Interviewer: The target is a bacterial HTH HARE-type domain-containing protein, with this sequence: MTAPPADTTRPVLAGRDLRYLLAIELAEGGPMTTADLVAAVDRGGFALHGRPSKAVADAIRWEVARGRIVRLGRARYGPGHLPKTTAWRMRQRLRDLGAAPTRRRSW

The starting minibinder is: MKLTKKDLKSPKALVKGIEAYAKHEAPEVAGDEGFVDYITDKYQENKDSLSDEEVLKLLNKAMKKYLKKLRKEHKASQ

Computed backbone of the complex, before any changes:
Amino acid sequence: MTAPPADTTRPVLAGRDLRYLLAIELAEGGPMTTADLVAAVDRGGFALHGRPSKAVADAIRWEVARGRIVRLGRARYGPGHLPKTTAWRMRQRLRDLGAAPTRRRSW
Amino acid sequence: MKLTKKDLKSPKALVKGIEAYAKHEAPEVAGDEGFVDYITDKYQENKDSLSDEEVLKLLNKAMKKYLKKLRKEHKASQ
Repeated sequence: MTAPPADTTRPVLAGRDLRYLLAIELAEGGPMTTADLVAAVDRGGFALHGRPSKAVADAIRWEVARGRIVRLGRARYGPGHLPKTTAWRMRQRLRDLGAAPTRRRSW
Repeated sequence: MKLTKKDLKSPKALVKGIEAYAKHEAPEVAGDEGFVDYITDKYQENKDSLSDEEVLKLLNKAMKKYLKKLRKEHKASQ
């Protein structure tokens, strides 16, 4: 693949910001597949580095280790334990990333 | 107590190691949600540019400093 560096019009989501988005999406929307979570990143206006499903799966391992995400089956995840104050701080950080208002929580 | 190379083998291993460090070194603030995330960020920011030995030194130093701060704030709040 010789395409230019990723979507230059869309910021890449990685690290803590990616982990937080995934945990919050599951907490708000309930169980999702890896594909659903990739779509959620896309709806937020972000790109992912490398293969999108791998980037999501790798990030999820950290939140599973923390207990904030639970594995429900192959490529399927659900909300784990996410304390309210932690979730509030995570949502604040995600808002500061400039997520579009039209992609606000439907929940 | 400190993190060693075994703790870098997986996200689960590292998170468990960080949690164990807090429980051992500063049990009164071991429930702080920000500590593990902060140290995880330090790992992710540095793992591609530093050796395992250098990363471990950085993480152990960061954990000690962070917990010292949390313990001080905890005492002041009592």

Designer: All structures and effects on binding here come from computation, not experiment.

Interviewer: Should the F35Y variant bind worse than the starting sequence?

Designer: No, it should bind about the same. Neither phenylalanine nor tyrosine at this position in binder helix 3 makes lasting contact with the target, so the mutation is set aside.

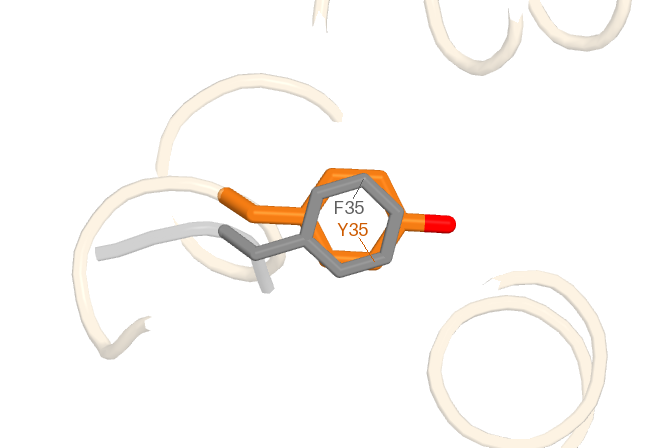
F35Y, with no target residue near enough to draw; in close-ups, old side chains are gray, new ones orange and target residues blue. Dashes in these pictures mark polar contacts in a single prediction; the text follows the consensus of the predictions, so the two can differ.

Interviewer: Is the G34E variant predicted to be the better binder?

Designer: Yes, it is predicted better. The binder's Gly34, in helix 3, has no steady contact, whereas glutamate forms salt bridges with the target's Arg16 and Arg89 and rests against Arg89. Adding negative charge beside these arginines probably explains the gain. This variant becomes the parent sequence.

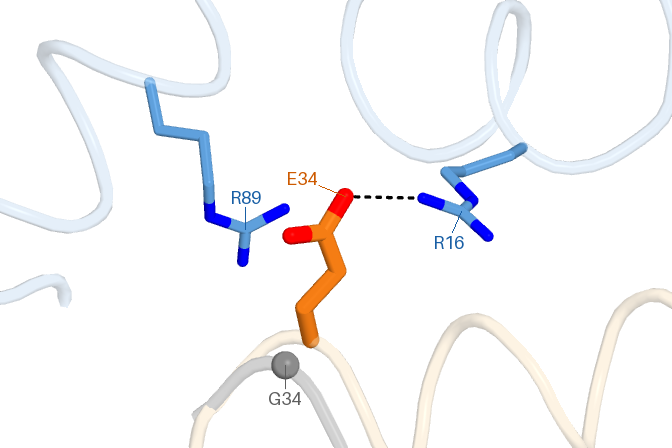
G34E with target Arg16 and Arg89.

Interviewer: What impact does K9E have on binding strength?

Designer: Predicted strength is essentially unaffected. Position 9, in binder helix 1, engages the target with neither charge. We keep lysine.

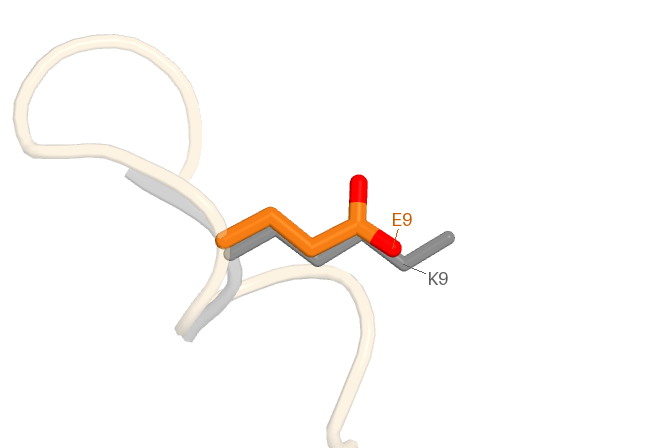
K9E, with no target residue near enough to draw.

Interviewer: What consequence does V36F have?

Designer: Very little for modelled binding. The binder's Val36, in helix 3, lies against target Arg66, and phenylalanine also reaches Arg68. Binder Glu33 gains packing with target Thr86, but binder Asp37 loses its salt bridge to Arg66. These changes may cancel out, and valine stays.

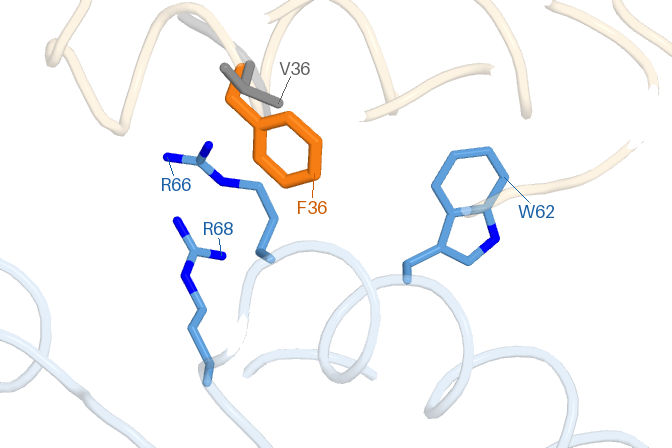
V36F with target Trp62, Arg66 and Arg68.

Interviewer: Do K12E, E19R, D37W and D41N together weaken or strengthen binding?

Designer: They greatly weaken predicted binding, leaving no reliable bound arrangement. In the parent sequence, helix 2 has Lys12 grazing target Ala65 and Glu19 pairing with target Arg66. In helix 3, Asp37 pairs with target Arg66, Arg68 and Arg89, and Asp41 with target Arg16 and Arg19. Stripping away these acidic partners is a plausible cause, though this variant cannot single out a mutation. None is kept.

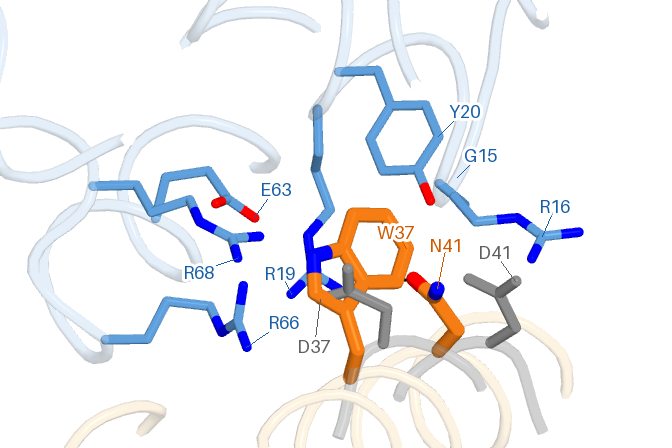
D37W and D41N with target Arg16, Arg19, Tyr20, Arg66 and Arg68 among the surrounding residues.

Interviewer: Is Y43L a stronger or weaker binder than the parent sequence?

Designer: Weaker, in the prediction. Both tyrosine and leucine at this helix 3 position touch target Trp62, but with leucine the binder's Gln44 loses contact with that ring, and its Glu19 loses the bridge to target Arg66. Tyrosine's broad, flat side chain may support the packing better, and it stays.

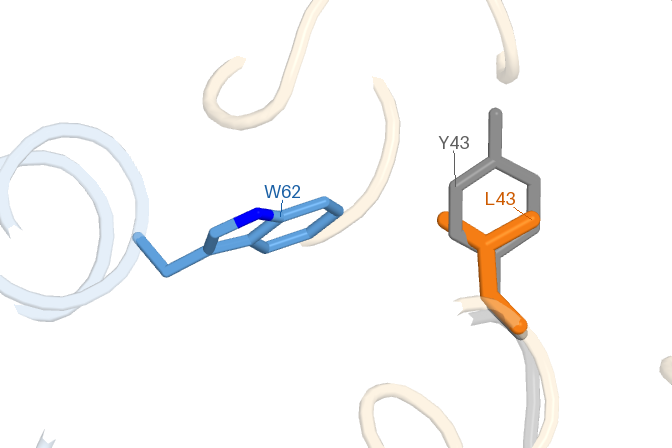
Y43L with target Trp62.

Interviewer: Should D37H bind worse than the parent sequence?

Designer: Yes, it is expected to bind far worse, and no convincing complex emerges. Besides pairing with arginines, the binder's Asp37 packs against target Arg16 and Tyr20 and hydrogen-bonds to Tyr20. Bulkier and mostly neutral, histidine probably cannot fill that role. Aspartate stays, despite its proximity to the target's negative Glu63.

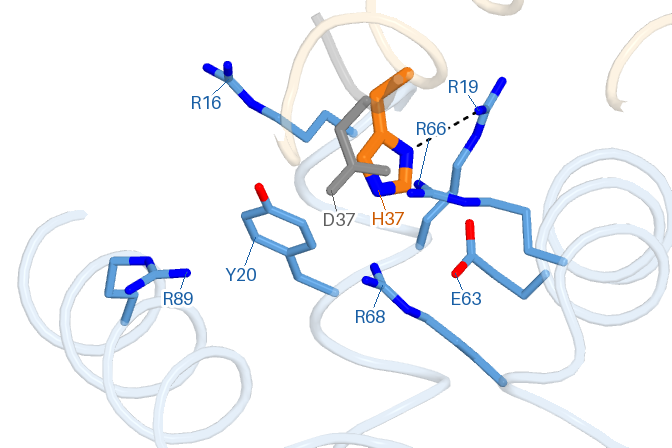
D37H with target Arg16, Arg19, Tyr20, Glu63, Arg66, Arg68 and Arg89.

Interviewer: Is the variant with T4K, T40I, K47E and H74L predicted to be better?

Designer: No, it is predicted comparable. Of these binder positions, only 40, in helix 3, holds contact with the target. Threonine packs against target Arg19 and Trp62, and isoleucine adds Arg66. Binder Glu33 shifts toward target Thr86 and Arg89, while it and binder Glu19 lose their bridges to Arg66. The parent sequence stands.

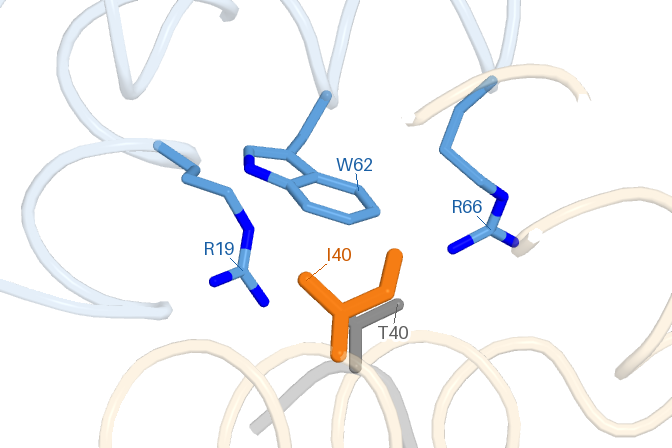
T40I with target Arg19, Trp62 and Arg66.

Interviewer: What is the impact of D37E?

Designer: Computed binding strength decreases. Glutamate preserves the links to target Tyr20, Arg66 and Arg68 and trades Arg89 for Arg19. However, binder Glu33 loses its bridges to Arg66 and Arg68, though it gains a hydrogen bond to target Thr86, and binder Glu19 also loses Arg66. The charge is unchanged, so the extra length probably unsettles the network. We retain aspartate.

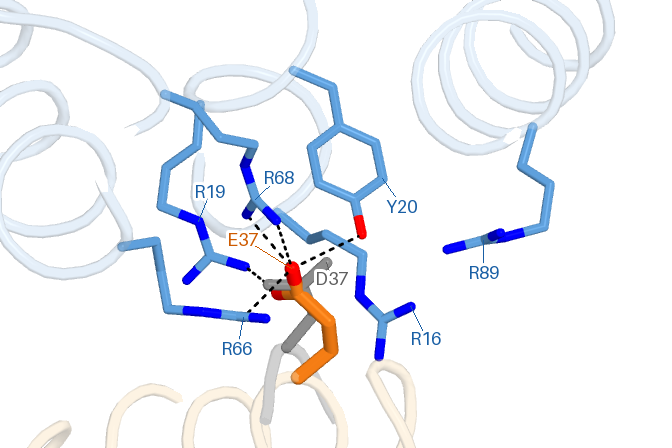
D37E with target Arg16, Arg19, Tyr20, Arg66, Arg68 and Arg89.

Interviewer: What does V55T do to binding?

Designer: Predicted binding is about unchanged. Neither residue at this position in binder helix 4 holds onto the target. Binder Glu33 exchanges target Arg66 for Thr86 without evident benefit, and the mutation is dropped.

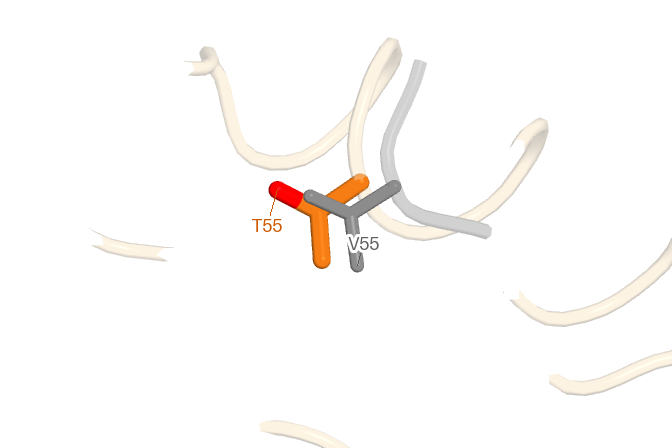
V55T, with no target residue near enough to draw.

Interviewer: Does V15D weaken or strengthen binding?

Designer: It weakens modelled binding sharply, with no dependable placement on the target. The binder's Val15, in helix 2, nestles against target Trp62, Ala65 and Arg66. Burying a charge in this largely nonpolar contact is probably costly, even beside an arginine. Valine stays.

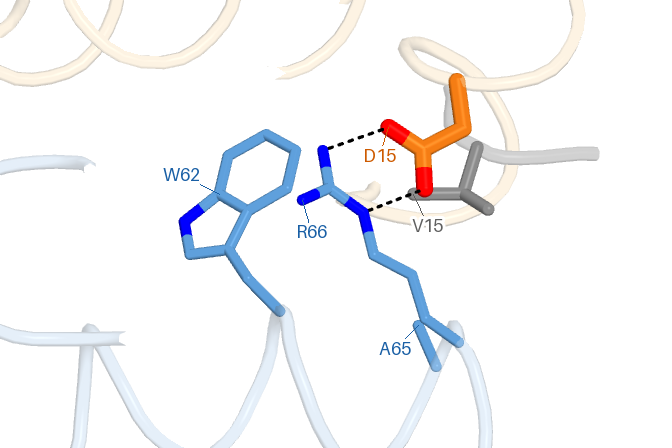
V15D with target Trp62, Ala65 and Arg66.

Interviewer: Is L14F stronger or weaker than the parent sequence?

Designer: It is predicted weaker. Like leucine, phenylalanine here in binder helix 2 touches target Trp62, but neighbouring Val15 loses its contact with that residue, which suggests crowding. Binder Glu19 and Glu33 also lose their bridges to target Arg66, with Glu33 settling on target Thr86. We keep leucine.

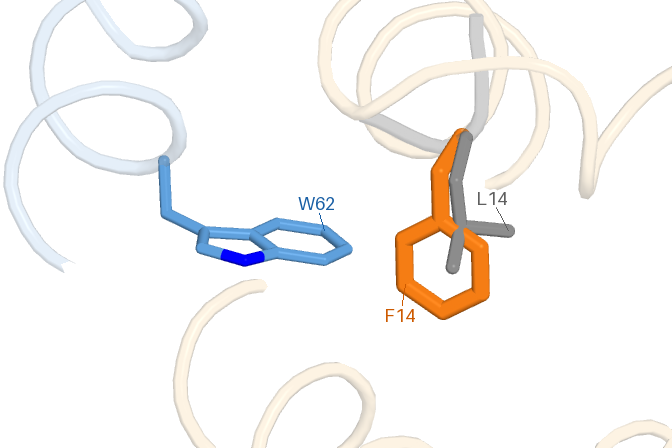
L14F with target Trp62.

Interviewer: Should D37W alone bind worse than the parent sequence?

Designer: Yes, far worse by prediction, again without a credible complex. A large, neutral ring cannot reproduce the salt bridges of the binder's Asp37 and probably fits poorly among the target's arginines. This mutation could suffice to explain the earlier combined variant's collapse, though its companions there need not be harmless. It is discarded.

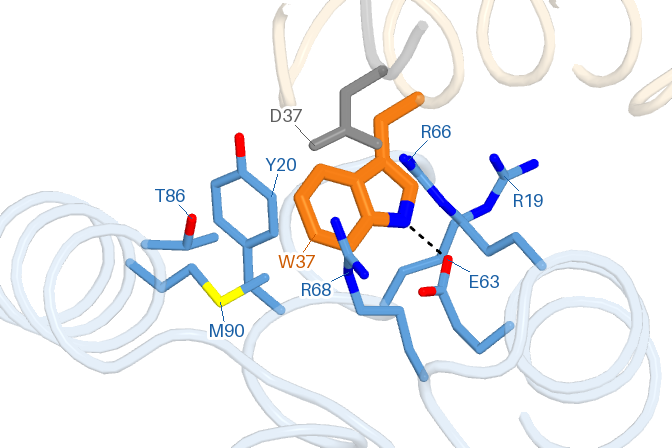
D37W with target Arg19, Tyr20, Glu63, Arg66, Arg68, Thr86 and Met90.

Interviewer: Is the variant combining K12T, F35Y, K47S and K75R predicted to be better?

Designer: Yes, it is predicted better, though the contacts do not explain why. Binder Thr12 only brushes target Ala65, as lysine does, and the other mutations, in helices 3 and 4, make no lasting contact. Binder Glu19 even loses its bridge to target Arg66, and binder Asp37 its packing against target Arg16. No single mutation can take the credit, and all four enter the parent sequence.

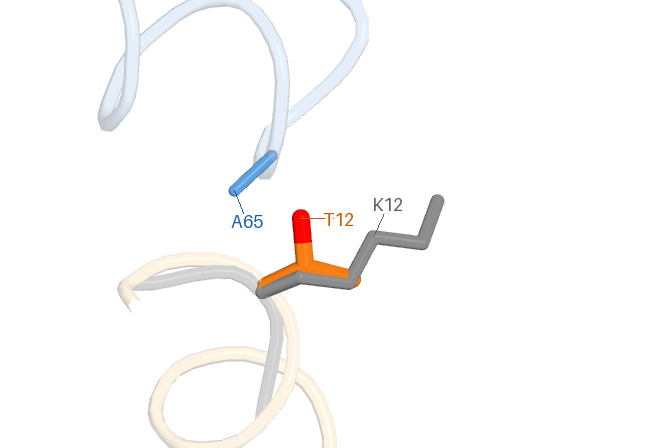
K12T with target Ala65.

Interviewer: How does E19R affect binding strength?

Designer: Expected strength decreases. The binder's Glu19 now only skims target Arg66, but arginine puts a positive charge beside it. Repulsion probably outweighs the new links from binder Glu33 to the Arg66 backbone and from binder Asp37 to target Arg19. Glutamate stays.

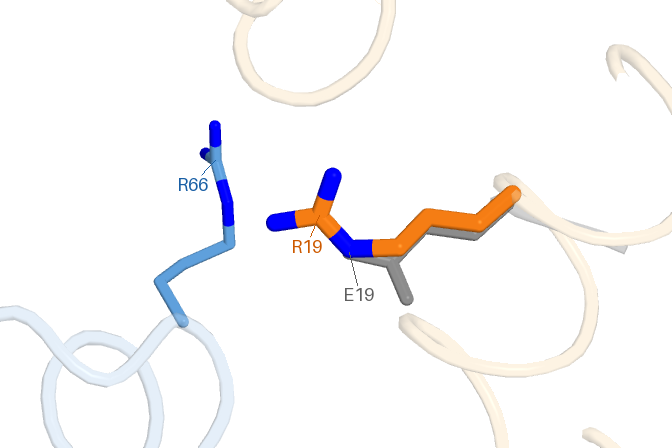
E19R with target Arg66.

Interviewer: What follows from Y38F, D41E, Y43W and Q44E together?

Designer: Modelled binding becomes weaker, despite new contacts along binder helix 3. Phe38 leans on target Arg16, which tyrosine only grazes, and Trp43 keeps the contact with target Trp62. Glu41 retains the bridge to Arg16 and reaches its backbone and target Gly15, but gives up target Arg19. Glu44 turns glutamine's hydrogen bond with Arg19 into a salt bridge and hydrogen-bonds to Trp62. Meanwhile, binder Glu34 loses its bridge to Arg16. The rearranged charge pairs may be less favourable, but no mutation is isolated, and none is kept.

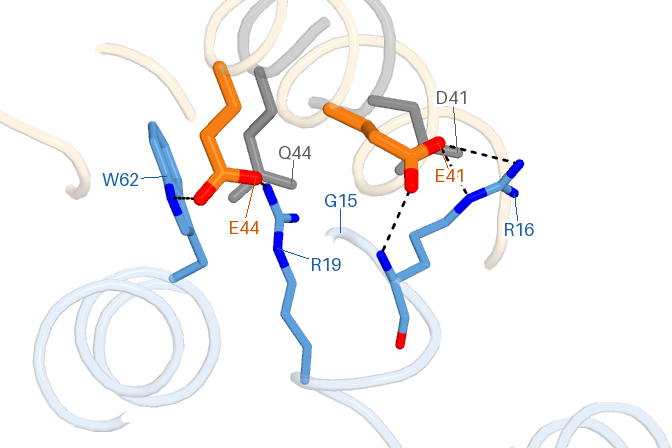
Q44E and D41E with target Gly15, Arg16, Arg19 and Trp62.

Interviewer: Which design is best overall?

Designer: The one carrying K12T, G34E, F35Y, K47S and K75R, predicted to bind far better than the start, with a confidently modelled interface. Its sequence is: MKLTKKDLKSPTALVKGIEAYAKHEAPEVAGDEEYVDYITDKYQENSDSLSDEEVLKLLNKAMKKYLKKLRKEHRASQ

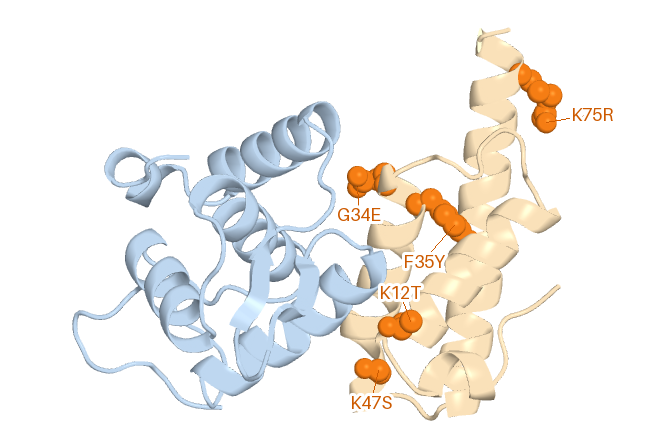
The final complex, with the target pale blue, the binder pale orange and side chains that differ from the start as orange spheres.

Interviewer: What does this target want from a binder?

Designer: The predictions favor close packing around its Trp62 and acidic partners for its arginines. The binder's Pro11, Leu14, Val15, Thr40, Tyr43 and Gln44 surround that tryptophan. Leucine is preferred to phenylalanine at 14, nonpolar valine to aspartate at 15, and aromatic tyrosine to leucine at 43. Positions 36 and 40 appear to tolerate larger nonpolar side chains without benefit.

On the charged side, the predictions favor a short acid at binder position 37, facing target Tyr20, Arg66 and Arg68, and glutamate at 34, facing target Arg16. Binder Glu33 pairs with target Arg89, and binder Asp41 with target Arg16 and Arg19. They argue against rings or a longer acid at 37, a buried charge at 15, and a positive charge at binder position 19 beside target Arg66.